The starting design is a 72-residue helical minibinder that sits against an Imm1 family immunity protein from Pseudonocardiaceae.

Starting binder: NSLMDAKRSFFEKAEARLLKFVLRRMREGGATEEDIREAIEEHERIVREGPSMKEAIKQAMEWLRRTVKRFQ

Target: MSISGSVPISGHEQGGQSLTLDTVADVDQLVALLSEPTTHTATLETSRAAIDAHVQDGRGYLLYSGDEVFGYSIGDETSPAVESEVGFPAGAGLPIEQFRKALVEFVATEGRLPTSVPWRDAADLPAQP

The binder's first helix makes most of the contacts. Its early turns lie by target Pro8, His40 and Glu85, its central Arg17 pairs with target Glu45 and Asp52, and its later turns reach target Asp67, Phe70 and Asp121. The third helix touches target Glu83, Ala123 and Leu125. All structures and binding changes here come from a model's assessment of each variant's interface, and none is measured.

## Variant 1

Q: What does Leu64Trp do in the binder's third helix?

A: Predicted binding stays about the same, so the starting design remains the current lead. Leu64 has no stable contact, while tryptophan rests against target Phe70, Ala122 and Ala123. Binder Phe11 also leaves target Glu85, and the added bulk brings no net benefit.

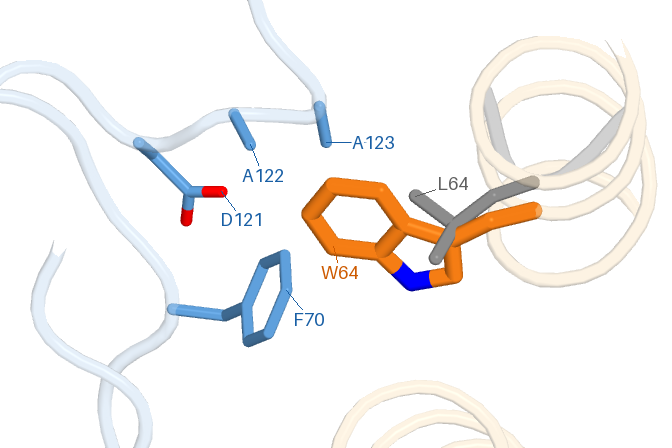
Leu64Trp near target Phe70, Ala122 and Ala123, with the old side chain gray, the new one orange and target residues blue. Throughout, dashed lines are the polar contacts of just the one model drawn; some don't hold up in repeat predictions, and the text doesn't count them.

## Variant 2

Q: How do Ala6Trp and Phe10Leu fare in the first helix?

A: The pair outperforms the starting design in silico by a wide margin and is carried forward. Ala6 only grazes target Gly15, whereas tryptophan covers target Ser6, Pro8 and Gly15 through Ser18 and hydrogen-bonds to the target's Gln14 backbone. Glycines leave the backbone accessible, which plausibly suits a broad, flat ring.

Position 10 trades target Thr41, Thr43, Asp52, Glu85 and Val86 for Ser6 and Pro8, and the third helix gains contacts. This variant cannot divide the credit between its mutations.

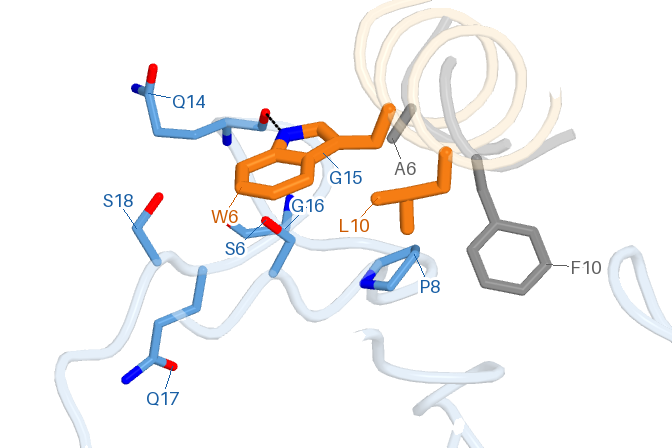
Ala6Trp and Phe10Leu beside target Ser6, Pro8 and Gln14 through Ser18.

## Variant 3

Q: What follows from Lys20His and Phe21Ile, farther along that helix?

A: The variant is predicted to bind far worse than the current lead. His20 lacks lysine's salt bridge to target Asp67. Ile21 gives up phenylalanine's packing against target Val69 and Phe70, merely brushing Ala50 and Ser65. The binder sits differently, perhaps because two neighboring anchors go at once.

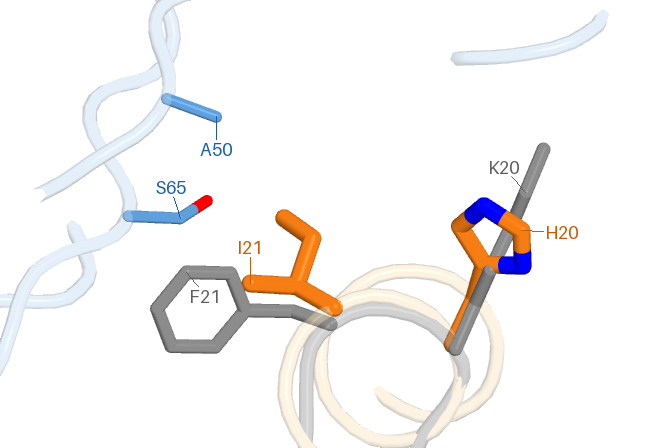
Lys20His and Phe21Ile near target Ala50 and Ser65, with the old binder overlaid on the new pose.

## Variant 4

Q: What does Lys20Tyr do on its own?

A: It scores far below the current lead. Neutral tyrosine cannot form the salt bridge and hardly reaches target Asp67, while binder Lys54 and Ile57 also lose contacts. Both replacements at position 20 suggest that this acidic target loop favors a positive partner.

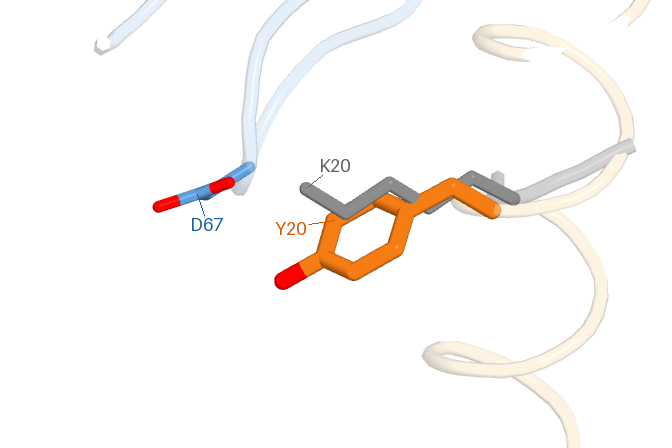
Lys20Tyr beside target Asp67.

## Variant 5

Q: How does the binder respond to Leu3Met with Arg17Lys?

A: It becomes a much poorer predicted binder. Leu3 nestles among target Pro8, Ile9, Ser10 and His40, but methionine finds no lasting contact. Lys17 keeps the salt bridge to target Asp52 while losing Glu45, Ala50 and Ser65. The pose shifts, although both mutations look chemically conservative.

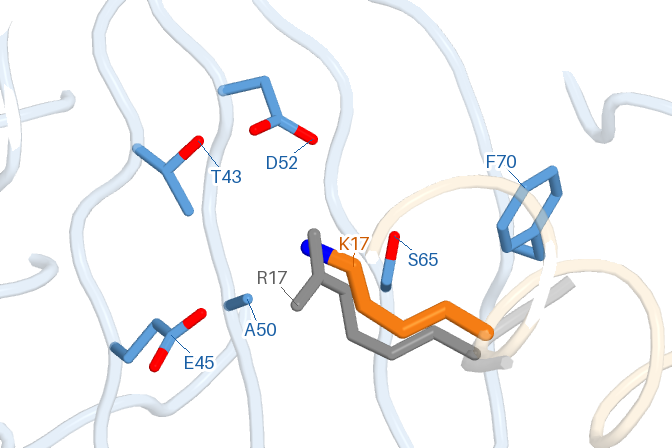
Arg17Lys among target Glu45, Ala50, Asp52 and Ser65.

## Variant 6

Q: What is the effect of Arg65Gln in the third helix?

A: The variant scores level with the current lead and is not kept. Arginine lies against target Ala127, whereas glutamine hydrogen-bonds to the backbone of target Leu125. A positive charge seems dispensable here in this design.

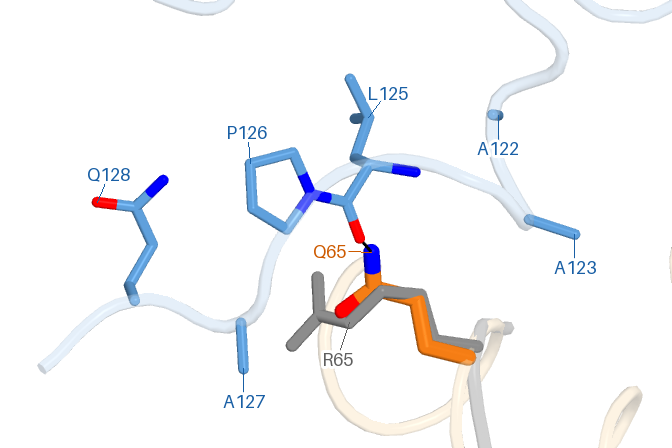
Arg65Gln near target Leu125, Pro126 and Ala127.

## Variant 7

Q: What happens when Arg17Leu and Leu18Arg swap two neighbors?

A: The swap is predicted to impair binding severely. Leu17 touches target Ala49 and Ala50 but cannot pair with Glu45 or Asp52. Arg18 keeps leucine's contact with target Phe70 and bonds to Asp52 and Ser65, while binder Lys20 loses its salt bridge. The exact placement of the charge appears to matter.

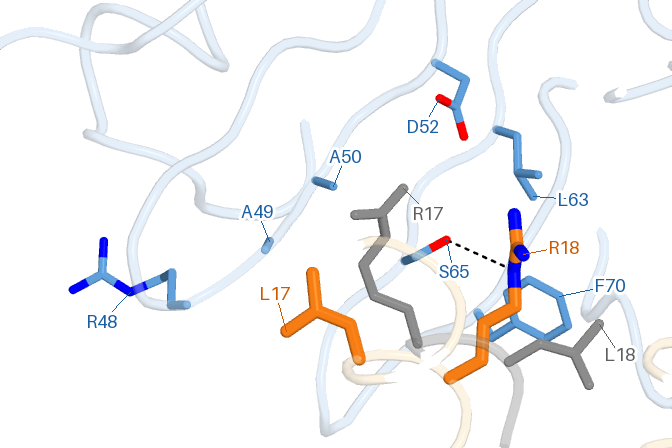
Arg17Leu and Leu18Arg among target Ala49, Ala50, Asp52, Ser65 and Phe70.

## Variant 8

Q: How do Leu3Ser and Lys54His, on separate helices, fare together?

A: They greatly underperform the current lead in silico. Small, polar Ser3 leaves the patch around target Pro8 and His40 for Gly15. His54 stays against target Glu83 and adds a hydrogen bond to the Ser84 backbone. Lost leucine packing is a likely cause, though it is not isolated.

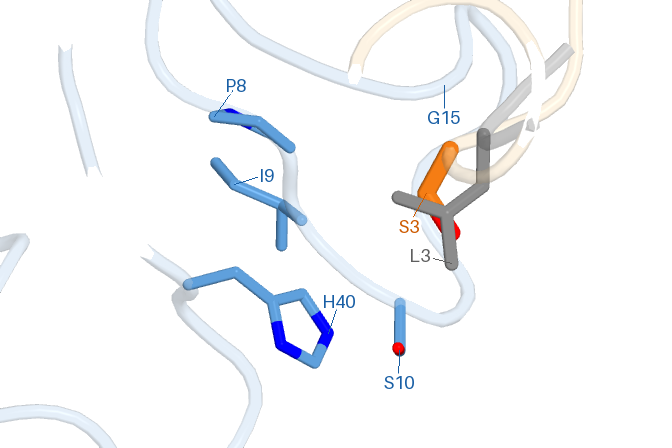
Leu3Ser near target Pro8, Ile9, Ser10, Gly15 and His40.

## Variant 9

Q: What does Lys7Leu do in the first helix?

A: It is predicted to improve binding and joins the current lead. Leucine gives up lysine's hydrogen bond to target His40, still packs against His40 and Glu85, and adds Pro8. Nonpolar packing may suit this spot better than charge. Elsewhere, binder Lys58 pairs with target Glu83, and binder Arg65 bonds to the target's Leu125 backbone.

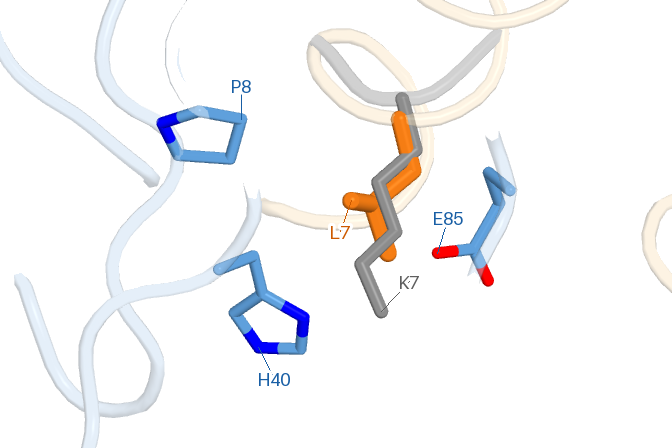
Lys7Leu beside target Pro8, His40 and Glu85.

## Variant 10

Q: What comes of Arg24Leu, late in the first helix?

A: Predicted binding is essentially unchanged, and the current lead keeps Arg24. Arginine bonds to the backbones of target Asp67 and Glu68 and forms a salt bridge with Glu68, while leucine only skims Asp67. Binder Arg65 also loses its backbone hydrogen bond. These polar contacts may add little because water competes for them.

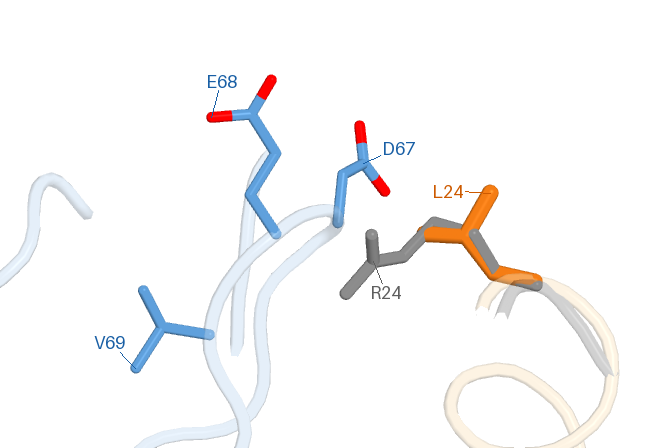
Arg24Leu next to target Asp67, Glu68 and Val69.

## Variant 11

Q: How does Arg17Lys fare alongside Arg65Met?

A: This variant scores far below the current lead. Lys17 still touches target Ala50 and Ser65 but bridges to neither Glu45 nor Asp52. Met65 moves from target Leu125 through Ala127 onto Ala122 and Ala123, without a hydrogen bond. Lysine may lack the reach of arginine's forked tip at 17, though either mutation could be responsible.

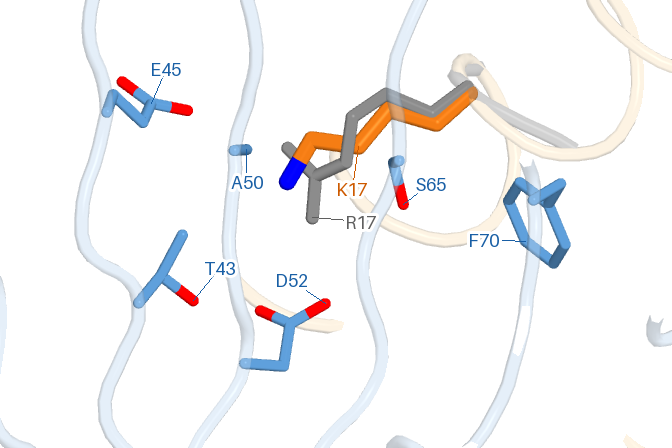
Arg17Lys facing target Glu45, Ala50, Asp52 and Ser65.

## Variant 12

Q: What do Asn1Met and Arg24Lys do together?

A: They make a far poorer predicted binder. At the binder's tip, Met1 loses the backbone-to-backbone hydrogen bond with target Gly15. Lys24 retains the salt bridge to target Glu68 but drops arginine's backbone bonds. Since position 24 tolerates leucine, suspicion falls on Asn1Met, which is not tested alone.

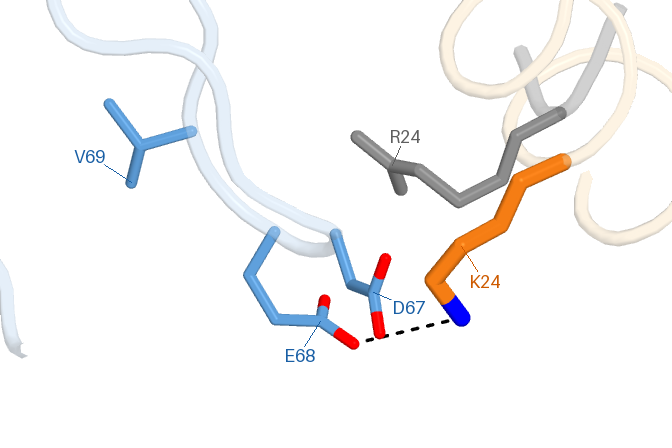
Arg24Lys next to target Asp67, Glu68 and Val69.

## Variant 13

Q: What happens with Leu7Glu and Leu18Glu in the first helix?

A: The pair is predicted to bind much worse. Glu7 keeps leucine's neighbors and hydrogen-bonds to target His40, but brings a negative charge close to target Glu85. Glu18 puts a charge against target Phe70. Repulsion and the cost of shielding charges from water are both plausible causes.

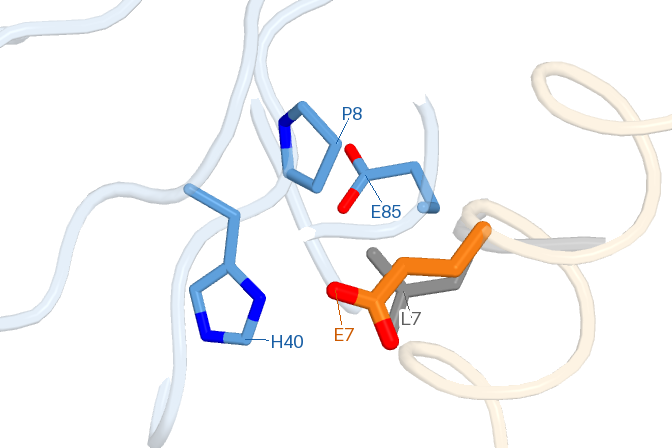
Leu7Glu beside target Pro8, His40 and Glu85.

## Variant 14

Q: What is the effect of Trp6Leu?

A: It underperforms the current lead in silico. Of tryptophan's broad footprint, leucine keeps only target Pro8, and it cannot hydrogen-bond to the Gln14 backbone. The binder also shifts. This single mutation suggests that the large ring supplies something a smaller nonpolar side chain cannot.

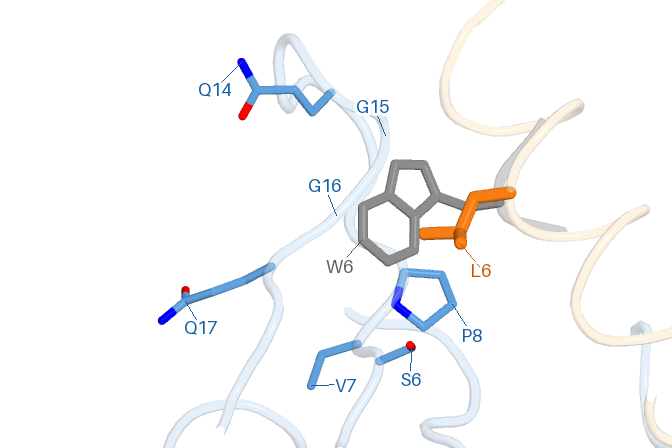
Trp6Leu near target Ser6, Pro8 and Gln14 through Gln17.

## Variant 15

Q: How does the third helix respond to Arg65Lys?

A: Predicted binding is far worse. Lysine touches target Leu125 but hydrogen-bonds to Tyr72 instead of the Leu125 backbone, and it leaves Pro126 and Ala127. Binder Met53, Lys54 and Met61 each lose a contact, so the cost may be spread along the helix.

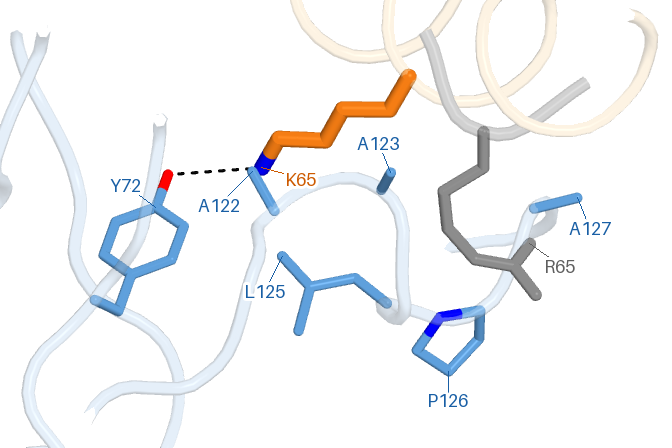
Arg65Lys among target Tyr72, Leu125, Pro126 and Ala127.

## Variant 16

Q: What comes of pairing Leu3Ser with Leu64Met?

A: The variant scores far below the current lead. Ser3 again abandons the patch around target Pro8, and nearby binder Trp6 and Leu7 lose contacts. Met64 keeps target Phe70 and Ala122 but not Ala123. The repeated pattern points toward Leu3 as an anchor, without isolating it.

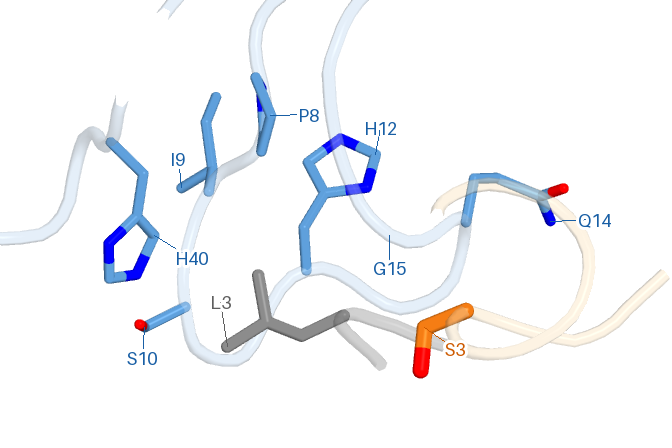
Leu3Ser near target Pro8, Ser10, Gln14, Gly15 and His40.

## Variant 17

Q: What does Ala14Leu do midway along the first helix?

A: It yields a better predicted binder, which becomes the current lead. Alanine makes no consistent contact, whereas leucine reaches target Phe70 and Val86, probably filling a nonpolar gap. Binder Arg17 gains a hydrogen bond to target Ser65, although binder Met53 and Ile57 lose contacts.

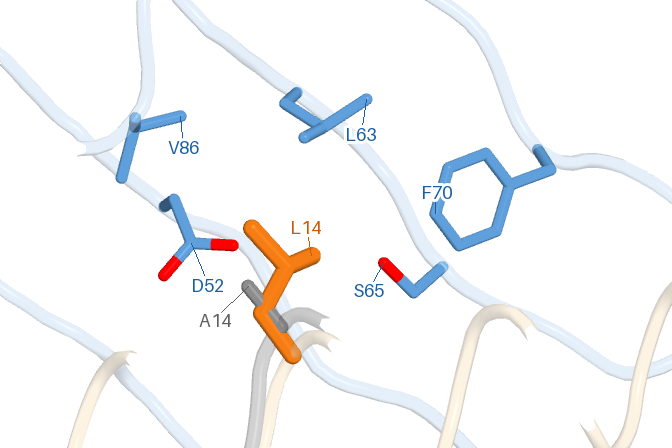
Ala14Leu beside target Leu63, Phe70 and Val86.

## Variant 18

Q: How do Trp6Gln and Arg25Pro fare at opposite ends of that helix?

A: Together they are predicted to impair binding. Gln6 retains only target Pro8 from tryptophan's contacts. Pro25 loses the salt bridge to target Asp121, and proline can also disrupt a helix. Either mutation could contribute.

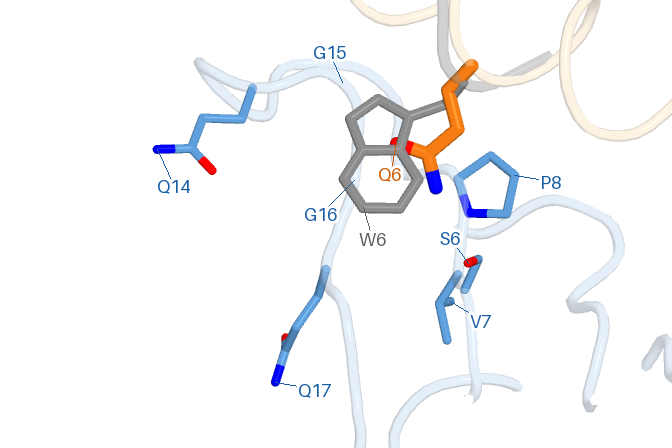
Trp6Gln near target Ser6, Pro8 and Gln14 through Gln17.

## Variant 19

Q: What does Arg65Lys do in the current lead, which carries Leu14?

A: It scores about the same and is not kept. Like arginine, lysine lies against target Ala123 and Leu125, and its hydrogen bond moves from the Leu125 backbone to that of Pro126. The contrast with variant 15 suggests that context matters. Keeping a backbone bond cannot fully explain it, since variant 10 loses that bond at no evident cost.

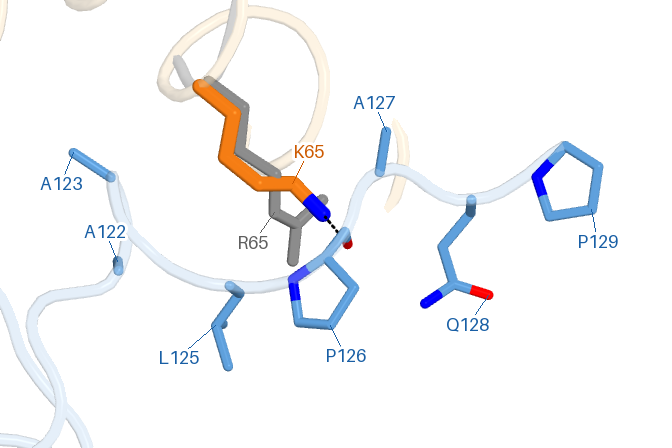
Arg65Lys beside target Ala123, Leu125 and Pro126.

## The resulting design

The best design overall is variant 17, carrying Ala6Trp, Lys7Leu, Phe10Leu and Ala14Leu. It is predicted to bind far better than the starting design, and its interface is modelled with confidence.

Final binder: NSLMDWLRSLFEKLEARLLKFVLRRMREGGATEEDIREAIEEHERIVREGPSMKEAIKQAMEWLRRTVKRFQ

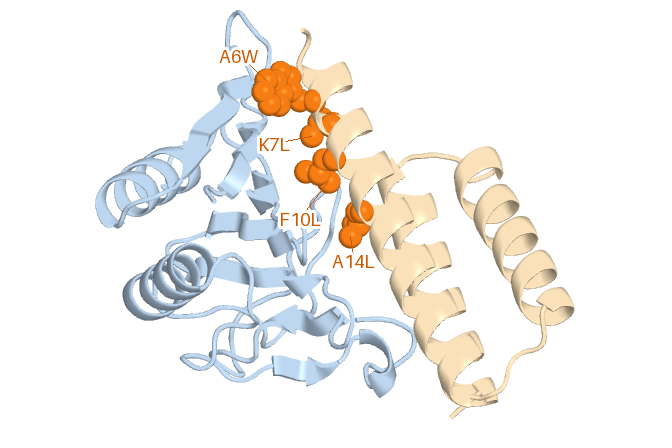
The final complex, with the target pale blue, the binder pale orange and the side chains changed from the start as orange spheres.

## What this target wants

The predictions favor a first helix with a largely nonpolar face. Binder Leu3 and Leu7 gather around target Pro8 and His40, while the ring of binder Trp6 covers the target's Gly15 and Gly16. Binder Leu10 and Leu14 meet target Val86, and binder Leu14, Leu18 and Phe21 surround target Phe70. Single mutations support positions 6, 7 and 14, while the others rest on paired changes.

They also favor well-placed positive charges, with binder Arg17 near target Glu45 and Asp52 and binder Lys20 at target Asp67. Binder positions 24 and 64 tolerate some change. Binder Asn1 seems worth keeping, and arginine is the safer choice at 65, where replacements vary with context.

The predictions argue against shrinking binder residues 3 or 6, placing acids at 7 and 18, removing the charge at 20, or moving the one at 17. They also warn against assuming that lysine can stand in for arginine.